Interviewer: The target is a SIR2-family NAD-dependent protein deacetylase from Eubacteriales.

Its sequence is: MLDIGRDISDSDFILIGLGEEWESCEMTEELQAAYEKLRKQIENRDYFVVTTVMDGWIHKMGFDNKRIVAPCGNWNYMQCKAACCPDIWMKGEGIGEVCPKCGAPLVENTVESKPYVETGYLSQWQIYMSWLQKSLNRKLLLLELGVGFRTPTVIRWPFEKTAYLNLKSRLYRVHEKLFQIPDNLEDRGISVPVNSVEWTLSV

The starting nanobody, numbered sequentially rather than by an antibody scheme, is: QVQLVESGGGLVQVGGSLRLSCVVSGSSLFFSSMGWYRQAPGKRREMVADIFFLDITDYAGSVKGRFTISRDNAKKTSYLQMNNVKPEDTGVYYCRLLSYGEYWGQGTQVTVSS

A model of the two together, with the target as the first chain:
């Protein structure tokens, strides 16, 4: 039986991919406990989190926000519907219903808004790339938690490529249904066919 | 709206060189992958070169060592440098972007003459 606790302690770097199984309109006791469990497991490690989840909860759960990137956006922020400017605004900070620059409606700052204003994540993406570069010939643990195919260019495919190229890495793919890993990782790829929130609480 | 515009195609002599460019608008390239594909008349579109996350590259066996894919994320541009071209390299070359979706350019013709 593989022991995630041992793999965490043996690694130099930990990269978390947080996916759709964690996305929720409301914070539940179960989800909050799962975030707290995950944070306690990694808070004393050199970690980074990449997420396709758009609810923004992870930023409120005690993780180091400098170690999180969310390229798909955040429901708590607004953008101009026409993307006339690079500005984004947090909901409830006195901003009205229209863009103060061009008068178009304000919409949520997520990839579902087309065009999408990407300024909210770009600096964290650069920090993530620098962090990942340092890990490439080191013991890297890659942990996908509930990552599907909604935006596979953000987590799913990059994690497979990173694991393939870093022979000192190990990839856990935790998902109730989409747990399969390519054969080219051999014994370094671990499929966990369990809902990742439930799995996190159980380990 | 995501658009990909290829350029740099044309006539080139066997053994010569040609550089294709693909300019992307309406999307960033930060987490995306890009590729070049080609199609000869009567054949299926085939992969020529891909550039992935962290600028990791992959090439079709028939072009390895002769073609080089690269990109400039600040200019939102992908490049295919074609060296030592052969008659079998003739075809329409398409740029592909994988980001929030899959996007294709209109294609640019490359013709290798003897």
């Amino acid at each position: 039986m593989l022991d995630i606790g041992r793999d965490i302690s043996d690694s130099d770097f930990i990269l978390i991919g947080l996916g759709e199984e964690w996305e929720s309109c409301e914070m539940t006791e179960e989800l909050q406990a799962a975030y707290e469990k995950l944070r306690k497991q990694i808070e004393n490690r050199d970690y980074f989190v990449v997420t396709t989840v758009m609810d923004g909860w992870i930023h409120k759960m005690g993780f180091d926000n400098k170690r999180i990137v969310a390229p798909c956006g955040n429901w708590n922020y607004m953008q101009c519907k026409a993307a006339c400017c690079p500005d984004i605004w947090m909901k409830g900070e006195g901003i009205g219903e229209v863009c103060p620059k061009c008068g178009a409606p304000l919409v949520e700052n997520t990839v579902e808004s087309k065009p999408y204003v990407e300024t909210g994540y770009l600096s964290q993406w650069q920090i993530y790339m620098s962090w990942l570069q340092k890990s490439l010939n080191r013991k890297l643990l890659l942990l996908e938690l509930g990552v599907g195919f909604r935006t596979p260019t953000v987590i799913r495919w990059p994690f497979e490529k990173t694991a393939y190229l870093n022979l000192k890495s190990r990839l856990y793919r935790v998902h109730e249904k989409l747990f399969q890993i390519p054969d080219n990782l051999e014994d370094r790829g671990i499929s966990v066919p369990v809902n990742s929130v439930e799995w996190t609480l159980s380990v | 709206q995501v658009q990909l515009v290829e350029s740099g195609g044309g006539l080139v002599q066997v053994g010569g060189s040609l550089r294709l460019s693909c300019v992307v608008s309406g999307s960033s390239l930060f987490f995306s992958s890009m590729g070049w594909y080609r199609q000869a008349p009567g054949k299926r579109r085939e992969m020529v070169a891909d550039i992935f996350f962290l600028d990791i590259t992959d090439y079709a066996g028939s072009v390895k060592g002769r073609f080089t894919i690269s990109r400039d994320n600040a200019k939102k541009t992908s490049y295919l440098q074609m060296n030592n071209v052969k008659p079998e390299d003739t075809g329409v070359y398409y740029c592909r972007l994988l980001s929030y979706g899959e996007y294709w350019g209109q294609g640019t013709q490359v013709t290798v003459s003897s």

Designer: Every interface here is modelled, and every effect on binding is predicted from those models rather than measured.

Interviewer: If a design with F to S at position 52 were built, would it bind better than the starting nanobody?

Designer: Probably not; it would fall far short. The binder's F52, in CDR2, rests against the target's K161, and with serine no reliable binding pose emerges. The ring may supply nonpolar contact along the lysine's carbon chain that a small polar residue cannot.

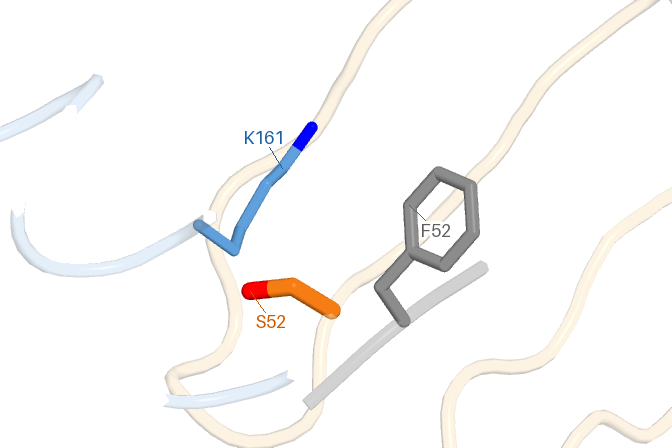
F to S at position 52 beside target K161, with the old side chain gray, the new one orange and target residues blue. Only one of the repeated predictions is pictured each time, with dashes for its possible hydrogen bonds; some don't hold up in repeat predictions, and the text doesn't count them.

Interviewer: Does S to K at position 99, with Y to F at position 100, enhance affinity?

Designer: Yes, predicted affinity is enhanced, and this becomes the parent sequence. In CDR3, K99 keeps the backbone hydrogen bond to target T153 and adds a salt bridge to target E118. F100 gives up tyrosine's hydrogen bonds to the target's E118 and P71 backbone but still lies against V111 and Y116. The charge pairing may help, though the edits share the credit.

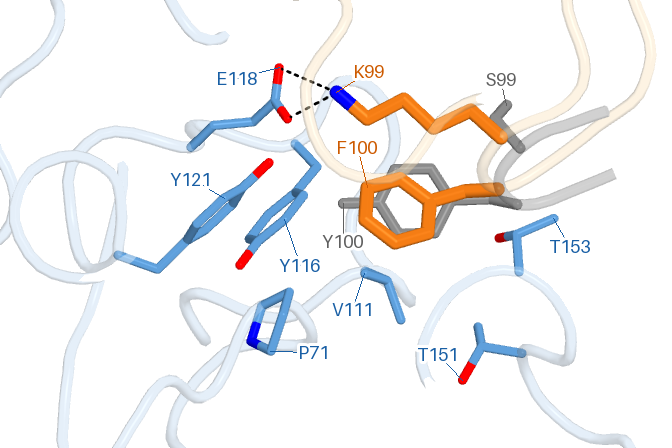
S to K at position 99 and Y to F at position 100, with target V111, Y116, E118 and T153.

Interviewer: Does F to R at position 100 raise, lower or preserve binding?

Designer: It lowers predicted binding sharply. Phenylalanine sits against target V111 and Y116, whereas the arginine design has no dependable pose. A flexible, charged side chain probably suits that nonpolar patch poorly.

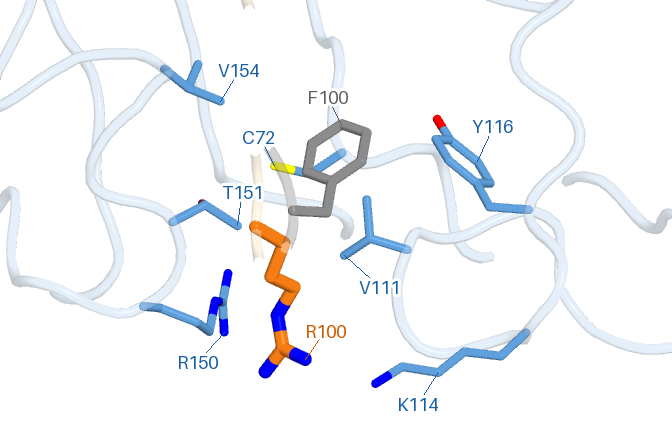
F to R at position 100, laid onto the parent's pose, near target V111, K114, Y116 and R150.

Interviewer: Would you expect S to N at position 28, with F to Y at position 31, to raise or lower binding?

Designer: Neither; predicted binding is about unchanged, so the parent sequence stays. In CDR1, N28 keeps a hydrogen bond to target E118 but loses the backbone one. Y31 retains the target's Y121 and W125 while losing V50, V69, P71, Y128 and V154. The contacts don't explain why those losses cost so little.

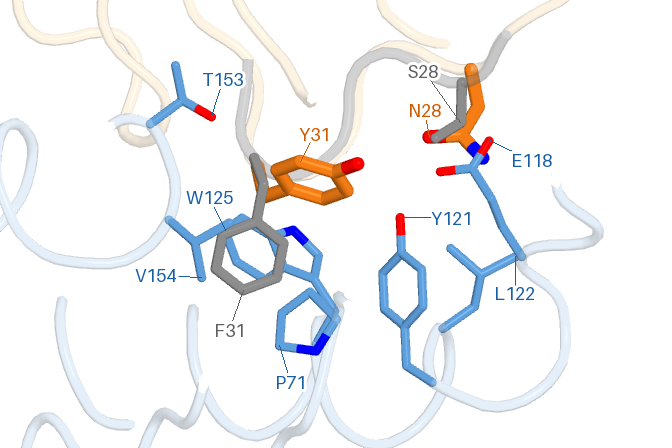
S to N at position 28 and F to Y at position 31, with target E118, Y121 and W125.

Interviewer: Would a design with F to H at position 100 beat the parent sequence?

Designer: Probably not; it is predicted to fall short. Histidine touches target V111 but loses Y116, and binder F30 loses target Y121. A smaller, more polar ring seems to cover this surface less well.

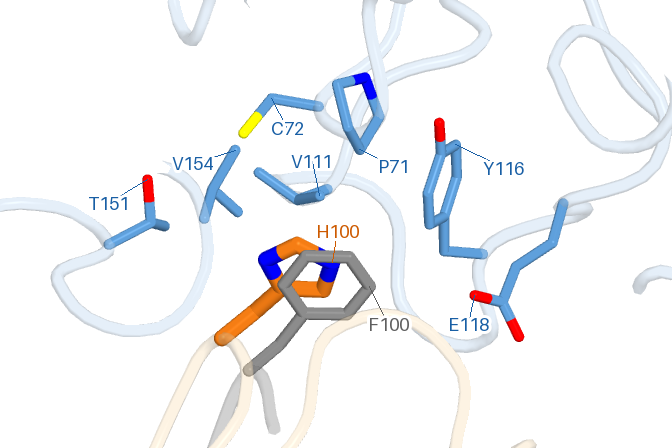
F to H at position 100, with target P71, V111 and Y116.

Interviewer: Is affinity enhanced by F to N at position 52 together with K to S at position 99?

Designer: No, computed affinity is diminished. In the parent sequence, F52 meets target K161 and K99 pairs with target E118; this design cannot be placed with confidence. Losing either the ring or the charge could be responsible.

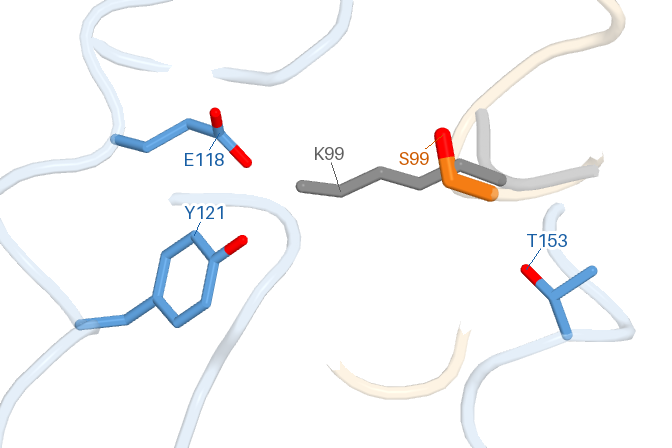
K to S at position 99, with target E118, Y121 and T153.

Interviewer: What does S to A at position 32 do to binding?

Designer: It raises predicted binding, making this the parent sequence. Neither residue at this CDR1 position holds a steady contact with the target. Nearby, binder F30 trades target Y121 for Q126, and binder F31 gains target T153 while losing V69 and Y128. Alanine may let the loop settle differently, but the contacts offer no clear cause.

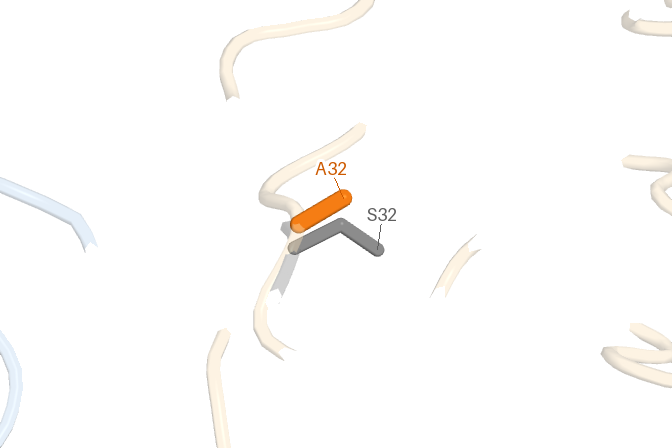
S to A at position 32, with no target residue near enough to draw.

Interviewer: Should S to T at position 28 raise or lower binding?

Designer: Neither; it is expected to leave binding much the same, and serine stays. Threonine keeps both hydrogen bonds to target E118 and also leans against that residue, apparently to little benefit.

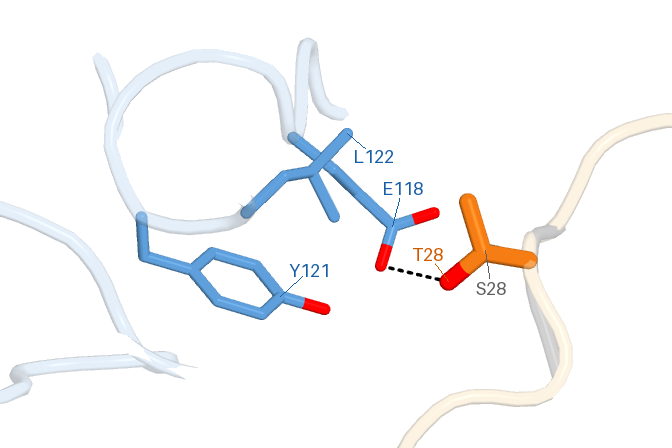
S to T at position 28, with target E118, Y121 and L122.

Interviewer: Suppose a design had F to W at position 100. Would it outdo the parent sequence?

Designer: Probably not; its modelled binding is weaker. F100 now touches the target's P71, C72, V111, Y116 and T151. Tryptophan keeps them all and adds Y121, so the contacts alone don't account for the decline. The larger ring may fit less comfortably.

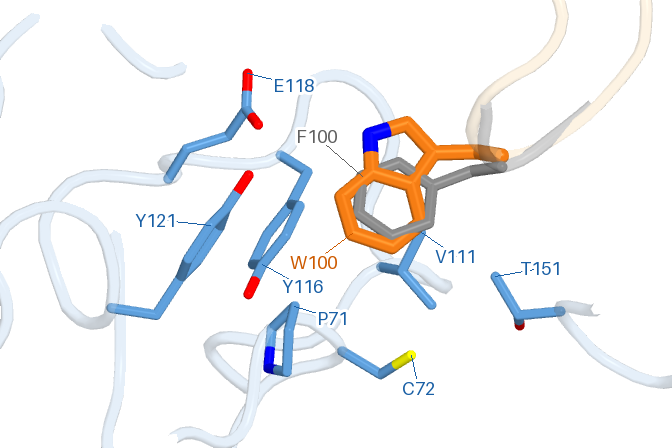
F to W at position 100, with target P71, C72, V111, Y116, Y121 and T151.

Interviewer: Does F to G at position 100 improve affinity?

Designer: No, predicted affinity is greatly diminished. Glycine has no side chain to replace the ring against the target's P71, V111 and Y116, and no convincing pose remains. It may also loosen CDR3.

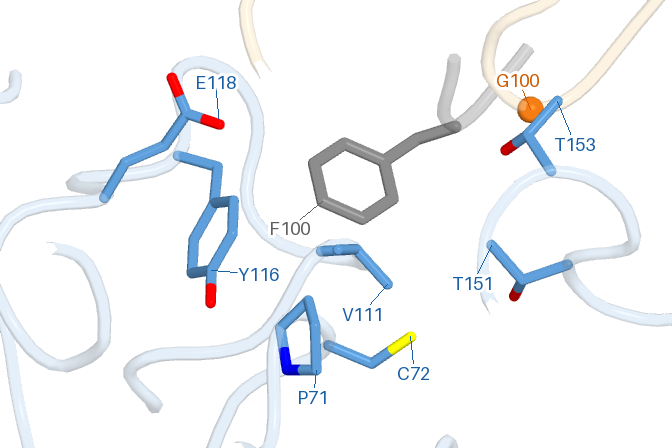
F to G at position 100, with target P71, V111 and Y116.

Interviewer: Tell me whether S to D at position 27 raises, lowers or preserves binding.

Designer: It lowers it, by prediction. Binder S27 only grazes target E118, and aspartate puts a negative charge beside that glutamate. Binder S28 also loses its backbone hydrogen bond to E118, and binder F30 loses target Q126, consistent with repulsion nudging CDR1 away.

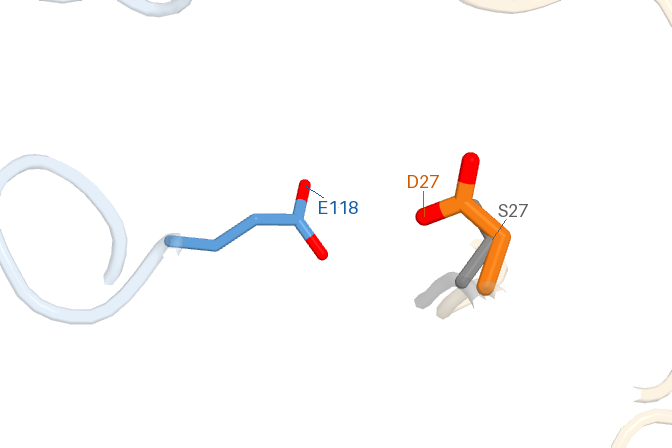
S to D at position 27, beside target E118.

Interviewer: Which way would I to F at position 56, with F to H at position 100, move binding?

Designer: Down, according to the prediction. In CDR2, F56 keeps target L165 and exchanges K161 for L136. H100 retains only V111 of the ring's target partners, and binder F53 loses target W125. Histidine is already unfavorable alone, so the effect of F56 is unclear.

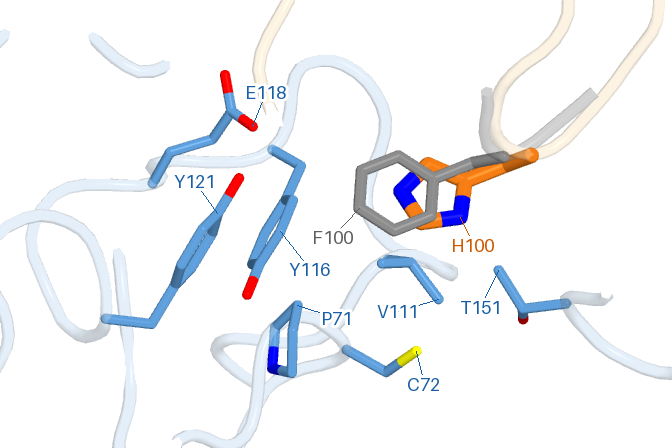
F to H at position 100, with target P71, C72, V111, Y116 and T151.

Interviewer: Would a design with A to F at position 32 bind better than the parent sequence?

Designer: Most likely, yes, by a large predicted margin, and it becomes the parent sequence. Where alanine has no lasting contact, phenylalanine reaches the target's T153, W157 and P158. The ring plausibly fills unused space against this largely nonpolar helical surface. Binder F53 also gains target K161 and binder L54 gains target M129, although binder F30 and F31 shed some contacts.

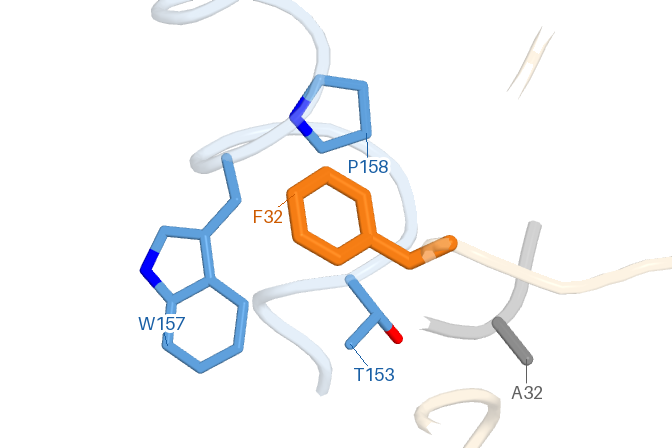
A to F at position 32, with target T153, W157 and P158.

Interviewer: Does S to I at position 28, with D to K at position 58, enhance affinity?

Designer: Yes, computed affinity is enhanced, and both edits join the parent sequence. I28 loses serine's hydrogen bonds to target E118 and its contact with L122, while position 58 has no steady target contact before or after. However, binder S27 and L29 now meet target L122, and the L29 backbone hydrogen-bonds to target W125. CDR1 appears to rearrange, but neither edit can be credited alone.

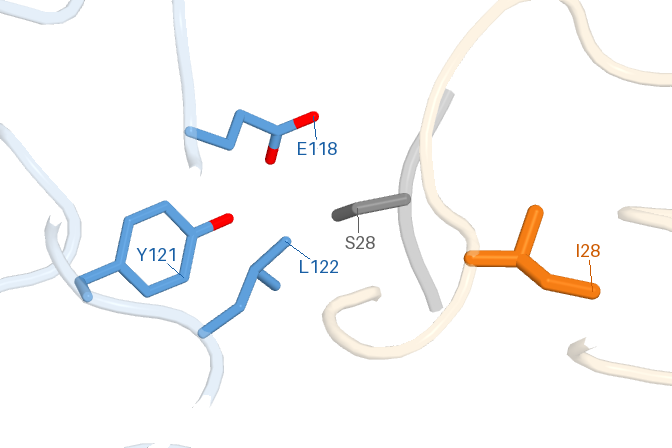
S to I at position 28, with target E118, Y121 and L122.

Interviewer: Does S to T at position 27, with F to M at position 30, raise, lower or preserve binding?

Designer: It lowers predicted binding steeply. Binder F30 now nestles among the target's Y121, W125, T153 and V154, whereas methionine lies against L122 and Q126. Binder T27 trades target L122 for a hydrogen bond to E118, and binder L29 loses its hold on target L122, W125 and Q126. The pair seems to undo the loop's new arrangement.

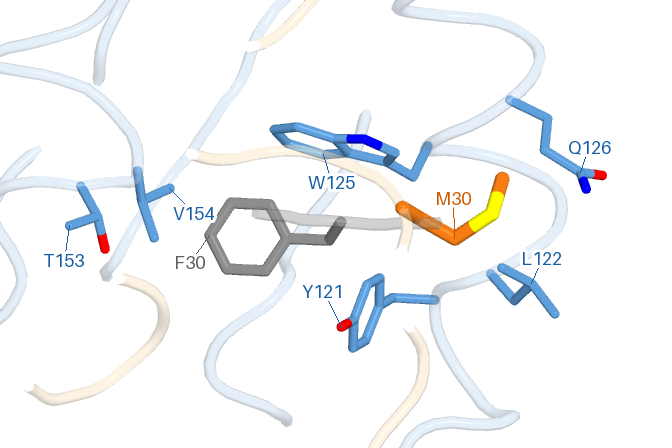
F to M at position 30, with target Y121, L122, W125, Q126, T153 and V154.

Interviewer: Would F to M at position 30, with K to E at position 99, be expected to raise or lower binding?

Designer: Lower it, most likely, and by a lot. M30 keeps target W125 and V154 and gains P71, but loses Y121 and T153. Position 99 leaves target E118 and T153 for a salt bridge with K161, and the pose shifts. Repulsion from E118 could contribute, though the edits are not separated. A new salt bridge from binder K76 to E118 does not rescue the design.

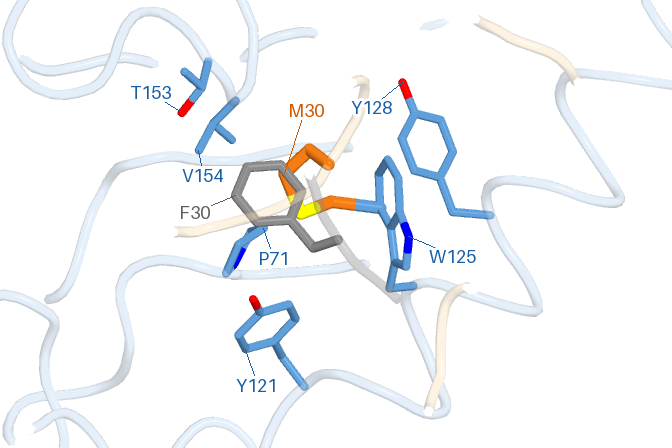
F to M at position 30, with target P71, Y121, W125, T153 and V154.

Interviewer: If built, would a design with F to Q at position 100 beat the parent sequence?

Designer: Probably not; it is predicted to fall far short. Glutamine hydrogen-bonds to the target's P71 backbone and touches V111 and T151, but loses Y116, Y121 and V154. That polar bond seems a poor exchange for a buried ring.

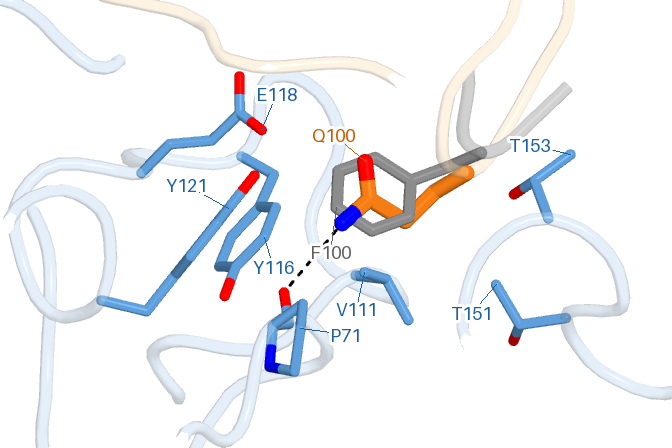
F to Q at position 100, with target P71, V111, Y116, Y121 and T151.

Interviewer: Is affinity enhanced by F to I at position 32 with L to M at position 98?

Designer: No, modelled affinity is much diminished. I32 keeps target T153 and gains W125, but loses W157, P158 and K161. In CDR3, M98 keeps target W157 and loses T153. Isoleucine probably cannot span the surface the ring covers, though methionine may share the blame.

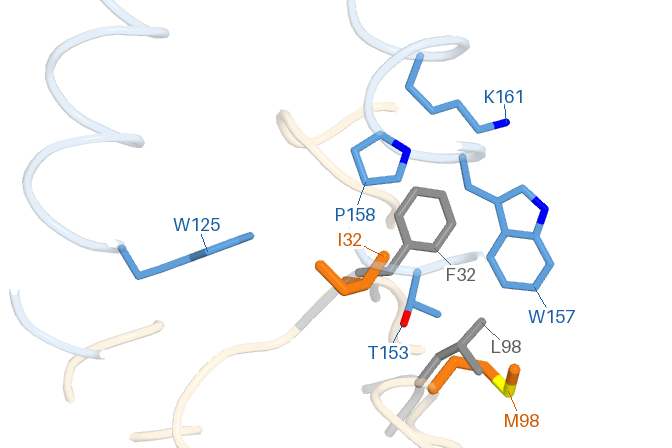
F to I at position 32 and L to M at position 98, with target W125, T153, W157, P158 and K161.

Interviewer: Which design comes out best overall?

Designer: The one carrying I28, F32, K58, K99 and F100. It is predicted to bind far better than the starting nanobody, with a confidently modelled interface.

Its sequence is: QVQLVESGGGLVQVGGSLRLSCVVSGSILFFFSMGWYRQAPGKRREMVADIFFLDITKYAGSVKGRFTISRDNAKKTSYLQMNNVKPEDTGVYYCRLLKFGEYWGQGTQVTVSS

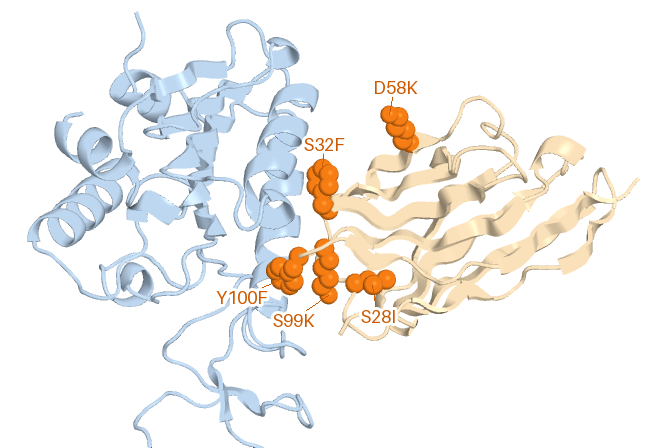
The whole final complex, with the target pale blue, the binder pale orange and side chains that differ from the start as orange spheres.

Interviewer: What does this target want from a binder?

Designer: The predictions favor a broad nonpolar interface built around phenylalanines. Binder F32 covers the target's T153, W157, P158 and K161, while binder F100 sits among target P71, V111, Y116, Y121 and V154. Binder F30 meets target Y121 and W125, though its replacement is only seen alongside other edits. In CDR2, F52 and F53 rest against target K161. Binder L29, L54, I56 and L98 add aliphatic contacts, and a positive side chain at binder position 99 complements target E118.

They disfavor a small polar residue at binder position 52, and glycine, polar or charged replacements, or the bulkier tryptophan, for F100. They also argue against negative charge near target E118, at binder position 27 and possibly 99. Well-fitted rings appear to matter more here than extra hydrogen bonds.